# Designing a minibinder for an FAD/NAD(P)-binding oxidoreductase

The target is an oxidoreductase FAD/NAD(P)-binding domain-containing protein from Petrosaviidae.

Target sequence: MRTGDLVEVGGVMGKGFQIERVEGVETVLIFATGSGISPIRSLIESGFGANKRSDVRLYYGARNLQRMAYQDRFKDWEATGVRIVPVLSQPDDLWKGERGYIQAAFSKAKQISDPSSTGAVLCGHKQMTEEVTSVLIADGVSTDKILKNF

Starting binder: MKKLYLIFNFKNKNKKHRTKEFSIKVKDKEYEIIVKISENRDDARVSIYAPDGSILGIYPFGNIKGYKSYEEIKEEVIKEVEEFLEKIEKRQ

The predicted pose of the binder on its target:
Amino acid sequence: MRTGDLVEVGGVMGKGFQIERVEGVETVLIFATGSGISPIRSLIESGFGANKRSDVRLYYGARNLQRMAYQDRFKDWEATGVRIVPVLSQPDDLWKGERGYIQAAFSKAKQISDPSSTGAVLCGHKQMTEEVTSVLIADGVSTDKILKNF
Amino acid sequence: MKKLYLIFNFKNKNKKHRTKEFSIKVKDKEYEIIVKISENRDDARVSIYAPDGSILGIYPFGNIKGYKSYEEIKEEVIKEVEEFLEKIEKRQ
Repeated sequence: MRTGDLVEVGGVMGKGFQIERVEGVETVLIFATGSGISPIRSLIESGFGANKRSDVRLYYGARNLQRMAYQDRFKDWEATGVRIVPVLSQPDDLWKGERGYIQAAFSKAKQISDPSSTGAVLCGHKQMTEEVTSVLIADGVSTDKILKNF
Repeated sequence: MKKLYLIFNFKNKNKKHRTKEFSIKVKDKEYEIIVKISENRDDARVSIYAPDGSILGIYPFGNIKGYKSYEEIKEEVIKEVEEFLEKIEKRQ
């Protein structure tokens, strides 16, 4: 680790998620499915400033709990200021949480109060990233504040 | 009458919810519960962790109003979660 450098996040995404593009926003919405959670873990654990913002949410989608990685980290992540919204498409019947897909859970909630001060980080399945991007743009989030993993 | 939860101009400048943490023991198992209650007390979120650290749920708590105290909200959550955890343990 080089002196003065932040811990690198995301590797394949080059310089990580270019999180500096959302440095000034009060809301950061994070959307992850499947293995896309791994770069998101690196982002959260590198300390991207969730505690300095008004609203940081992680929508994390998986088929079931057996497929949901890093559950043992969720408490620590929430302590840094990230609100986690796990969404299971095929949960067991005792699951107390959101069901279905993260793009639907987000669209129904309509939780963007100030689009001009909102950024997003998307990492996961292509259909999810396309659908979420469309919703964010329709809600007024600037495209240069929507950070994707391609 | 003032409506503390009239929110067509939602400003989330306060980045903190009031957090209540507690444990509930059912038989010989200890579950950890975290309740985050919004500053204006119109919103709460419950997280339930099993003894092995896995989640049993993270969900919005009921239909709360801003006129209940933080302790009243906590007590309602405790009652609901105790009932849920006893159901889980009876199933086992």

Every structure and outcome here is a computational prediction, with no laboratory measurement behind it.

## The target's K75 helix and R83 strand

Round 1 tests K36Q+G53N. Binder K36, on strand 2, grazes target E78, and loop residue G53 grazes target Q71 and D72. The pair is predicted to improve binding and becomes the reference. In a shifted pose, N53 packs against target D72 and hydrogen-bonds to K75, while Q36 remains marginal. The added amide may help, though neither mutation is tested alone.

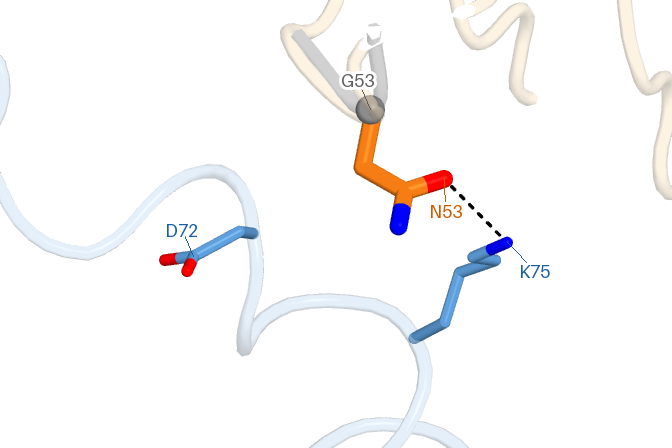
G53N beside target D72 and K75, with the old side chain gray, the new one orange and target residues blue. Throughout, dashed lines are the polar contacts of just the one model drawn; a bond that most other predictions lack is treated as absent in the text.

Round 2 tries R45F on strand 3, where the arginine forms a salt bridge with target E78, lies against R83 and hydrogen-bonds to the I84 backbone. The mutant is a poorer predicted binder and is dropped. F45 rests on target R83 and V85 as the pose moves. Losing the polar links probably matters in this setting.

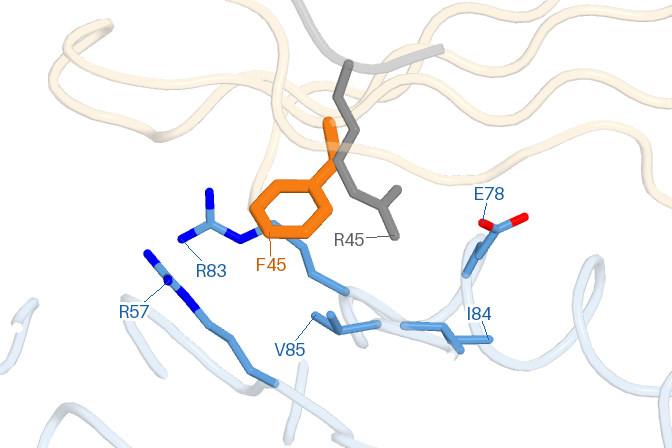
R45F with target E78, R83, I84 and V85.

## The target's L94–K96 loop

Round 3 makes G57N on strand 4, where glycine only brushes target W95 and K96. This is predicted to improve binding, so the reference is updated. The pose adjusts, and N57 hydrogen-bonds to the backbone of target L94 and K96 while packing against W95 and K96. A compact amide seems well matched to this loop's exposed backbone.

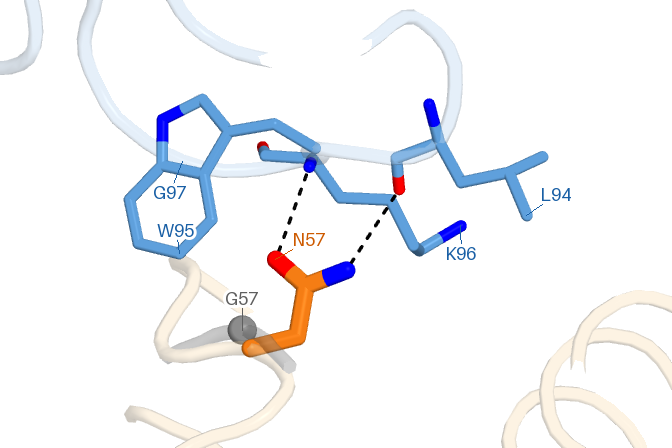
G57N against target L94, W95 and K96.

## The binder's sheet and residue 55 loop

Round 4 combines H17K+R45F+I55L. Binder H17 skims target R53, S54, G81 and R83. Binder R45 now touches target R83, V85 and the I84 backbone, and I55 sits against target L65, Q71 and F74. The result, a better predicted binder, takes over as the reference.

K17 has no stable partner, F45 lies on target R83, and L55 keeps the isoleucine's contacts. The pose shifts, and binder R18 and E39 reach target S54. R45 had already lost its salt bridge, which may make it cheaper to replace than in round 2, but credit cannot be assigned.

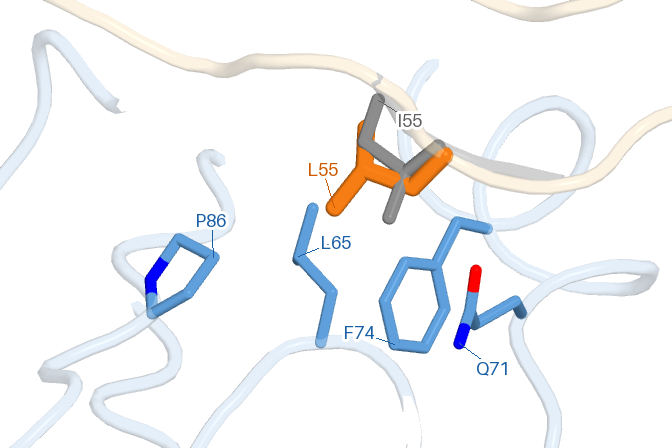
I55L among target L65, Q71, F74 and P86.

Round 5 introduces T19V+I34T+K87L. Binder T19 grazes target E78, I34 packs against target K75 and E78, and helix residue K87 against target L94. Predicted binding is about the same, and the reference stands. T34 trades K75 packing for a hydrogen bond to E78, perhaps an even exchange. V19 stays peripheral, and L87 still meets L94.

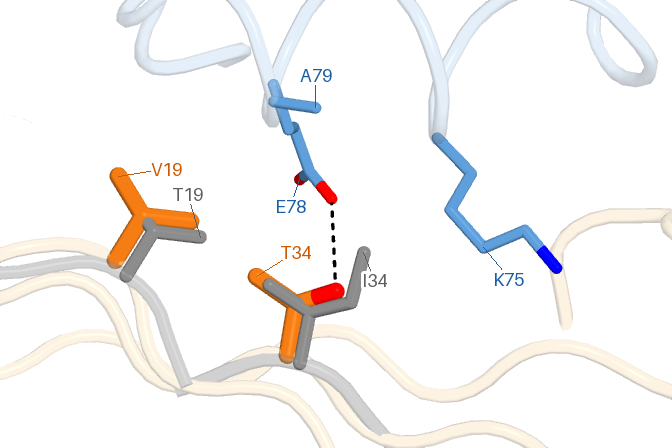
I34T and T19V near target K75, E78 and A79.

## Around target S54

Round 6 tests K13L+K15N+E80Q. Binder K13 pairs with target E26, and E80 brushes target K96. Binder K15 touches target N51 and S54 and hydrogen-bonds to the backbone of R53, S54 and G81. Predicted binding hardly changes, so the mutations are not kept. All three positions largely disengage, but binder R41 gains a salt bridge with target D55, which may compensate.

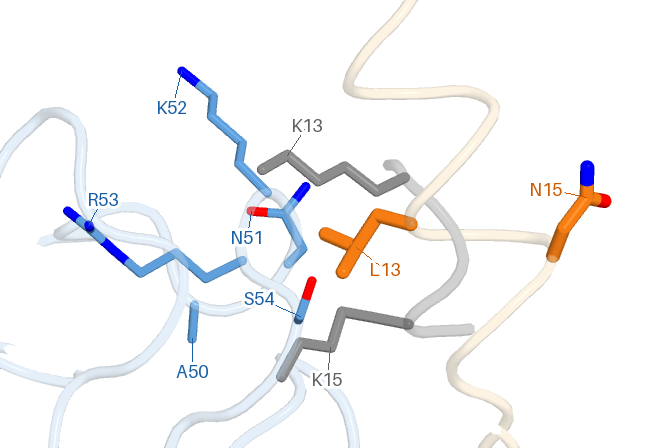
K15N and K13L by target residues A50 to S54, with the old binder laid onto the new pose.

In round 7, the mutations are E39D+S47P+F84Y. Binder E39 leans on target S54, S47 hydrogen-bonds to target E78, and F84 packs against target L94. The set is predicted to impair binding and is discarded. D39 and P47 scarcely reach their partners, whereas Y84 retains L94. Proline lacks a hydroxyl and suits strands poorly, making it a plausible cause.

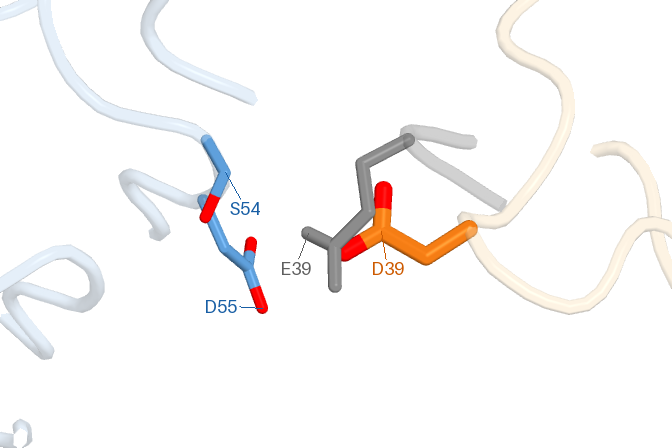
E39D near target S54 and D55.

Round 8 brings E21M+N40I+P60D. Binder E21 grazes target K75, P60 grazes target K96, and N40 has no lasting contact. A better predicted binder results and becomes the reference. I40 packs against target S54, while M21 and D60 have no steady partners. With the pose shifted, binder N14 meets target K52, and K17 hydrogen-bonds to the backbone of target A50 and R53. The gain may come from this repositioning.

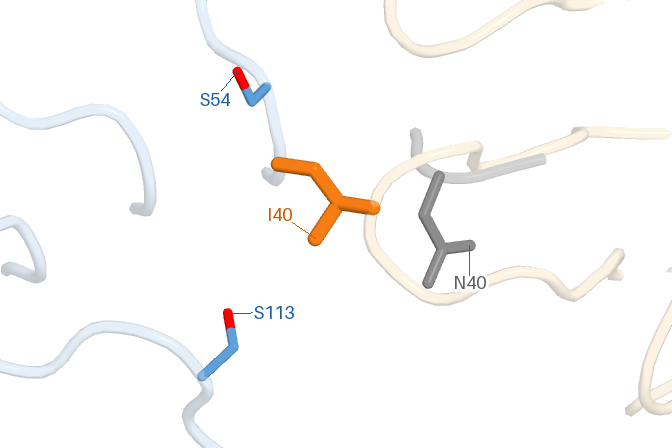
N40I with target S54 and S113.

## Target K75, E78 and the patch around P86

Round 9 isolates I34T, again replacing a side chain that lies against target K75 and E78. Predicted binding is essentially unchanged, and I34 stays. T34 again swaps K75 packing for a hydrogen bond to E78, suggesting that either arrangement serves.

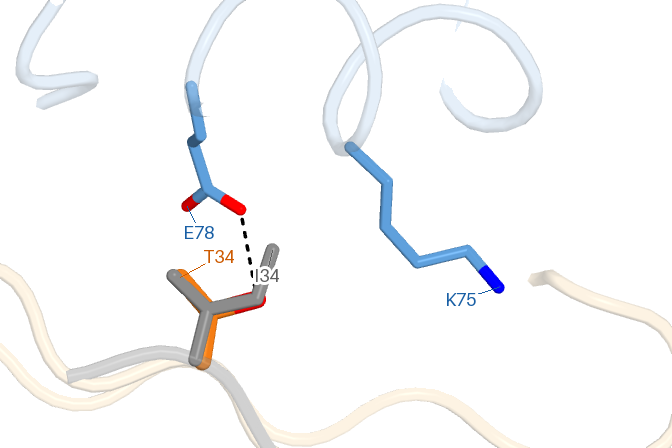
I34T beside target K75 and E78.

Round 10 tries E32S+I58V+D60L. Binder E32 forms a salt bridge with target K75, I58 packs against target I84 and P86, and D60 has no steady contact. Together they are predicted to impair binding, and the reference holds. S32 only hydrogen-bonds to K75, V58 exchanges I84 for target W95 and G97, and L60 stays unengaged. Losing the charge pair or the I84 packing could be responsible.

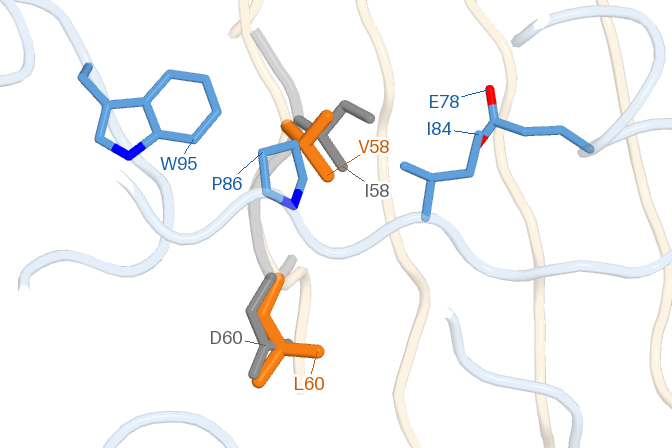
I58V and D60L with target E78, I84, P86 and W95.

Round 11 combines L55Y+I58L+R91K. Binder L55 sits against target L65, Q71 and F74, and I58 against I84 and P86. Binder R91 forms salt bridges with target D92 and D93 and touches L94. This poorer predicted binder is set aside. Y55 leaves L65 for target M68, P86 and W95, L58 moves to W95 and G97, and K91 keeps only L94. The tyrosine's wider reach apparently does not offset the losses.

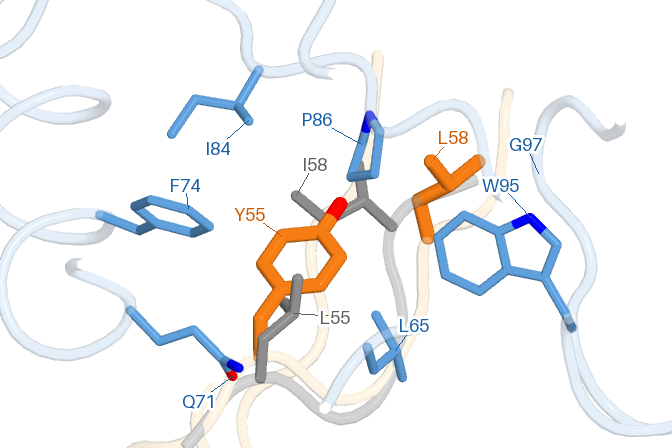
L55Y and I58L amid target L65, Q71, F74, I84, P86 and W95.

## The flanking loops and binder periphery

Round 12 makes N57Y, replacing the asparagine that bonds to the backbone of target L94 and K96 and packs against W95 and K96. It is predicted to impair binding and is not kept. Y57 preserves the hydrogen bonds but loses K96 packing, as does binder Y59, and binder L55 leaves target L65. The ring may be too bulky here.

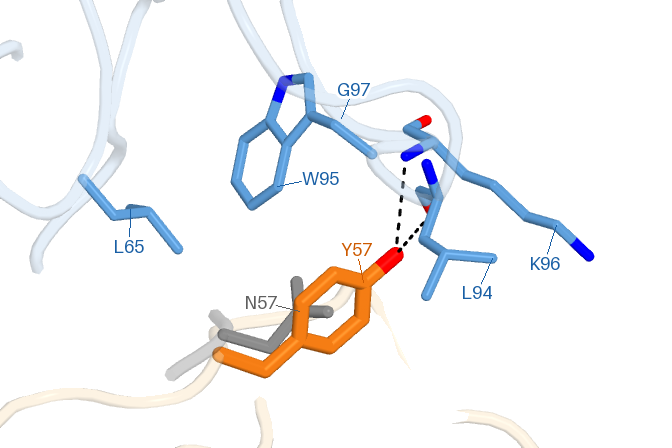
N57Y beside target L65, L94, W95 and K96.

Round 13 tests K17S+S38V+S47A. Binder K17 hydrogen-bonds to the backbone of target A50, R53 and G81, S38 brushes target R83, and S47 hydrogen-bonds to target E78. The variant is a poorer predicted binder, leaving the reference in place. The pose moves, S17 has no stable contact, and V38 and A47 only graze the target. The lost hydrogen bonds are the likely cost.

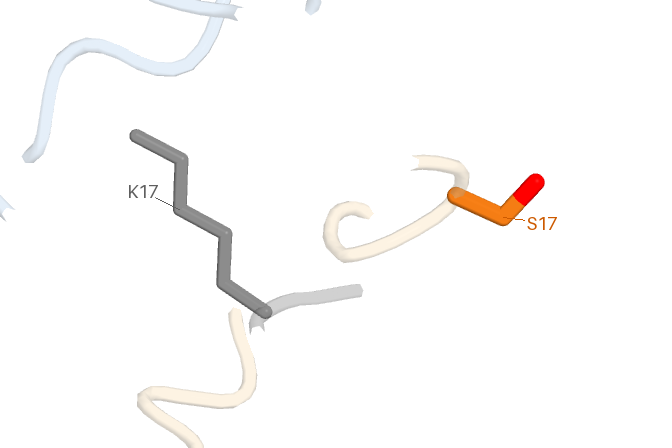
K17S, with the old binder laid onto the new pose and no target residue close enough to draw.

Round 14 tries K2M at a binder position with no steady target contact. Predicted binding stays about level, and K2 is retained. M2 is equally unengaged, which probably explains the result.

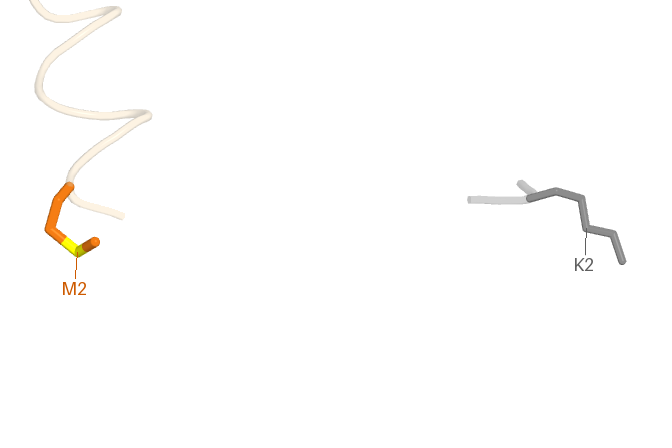
K2M, with the old binder overlaid on the new pose and no target residue near enough to show.

Round 15 pairs F45H+N57R. Binder F45 rests on target R83 and V85, and N57 grips the target's L94–K96 loop. The combination is predicted to impair binding and is dropped. H45 trades V85 for a hydrogen bond to the target I84 backbone. R57 gains a salt bridge with target D92 and packs against L94 and W95, but loses the backbone hydrogen bonds. As in round 12, a larger residue 57 may fit less well.

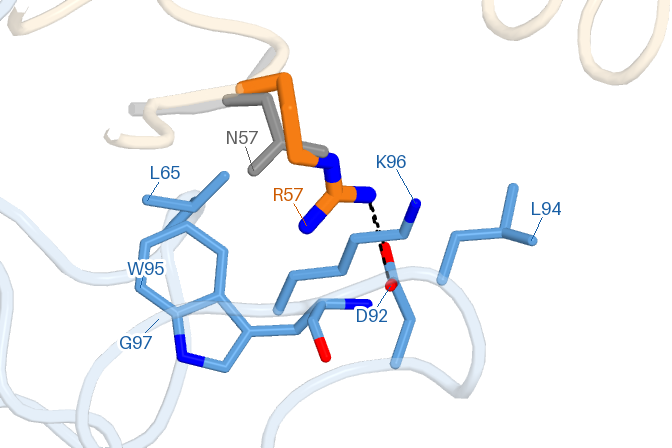
N57R with target D92, L94, W95 and K96.

Round 16 introduces E32I+L55M+L56R. Binder E32 pairs with target K75, L55 packs against target L65, Q71 and F74, and L56 skims L65 and W95. The outcome is a poorer predicted binder, so the reference remains. I32 touches K75 without a salt bridge, M55 swaps Q71 packing for P86, and R56 stays marginal. The missing charge pair echoes round 10 and may contribute.

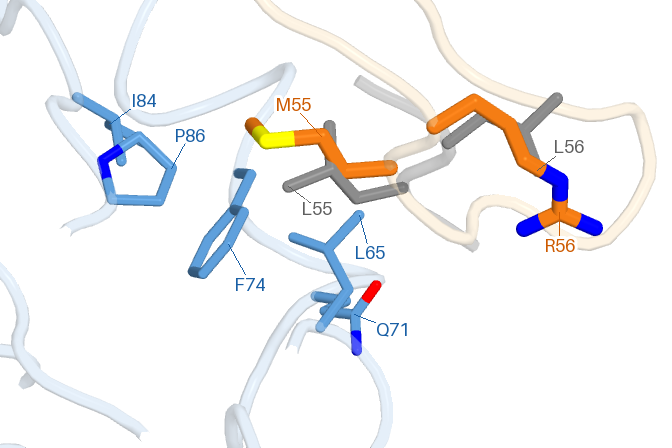
L55M and L56R near target L65, Q71, F74 and P86.

## What the target favors

The best design comes from round 8 and carries H17K+E21M+K36Q+N40I+R45F+G53N+I55L+G57N+P60D. It is a far better predicted binder than the start, with a confidently modelled interface.

Final binder: MKKLYLIFNFKNKNKKKRTKMFSIKVKDKEYEIIVQISEIRDDAFVSIYAPDNSLLNIYDFGNIKGYKSYEEIKEEVIKEVEEFLEKIEKRQ

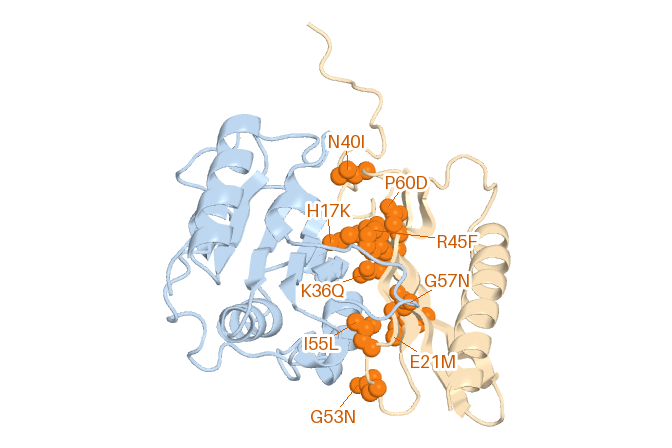
The final complex, with the target pale blue, the binder pale orange and side chains that differ from the start as orange spheres.

The predictions favor small polar side chains that engage the target's backbone. Binder N57 on the L94–K96 loop is the clearest case, outperforming both glycine and tyrosine on its own. Binder N53 and Q36 play similar roles at target D72 and at E78 and V82, while the longer K17 reaches target A50, R53 and G81.

Other preferences rest mostly on grouped mutations. Binder 55 and 58 suit leucine and isoleucine against target L65, F74, I84 and P86. Target K75 favors an acid at binder 32, E78 a hydroxyl at 47, and D92 and D93 an arginine at 91. Binder 34 accepts isoleucine or threonine, whereas phenylalanine at 45 depends on its context.

The predictions argue against bulk at binder 57, proline at 47, and giving up the salt bridges at 32 and 91 or the reach of K17.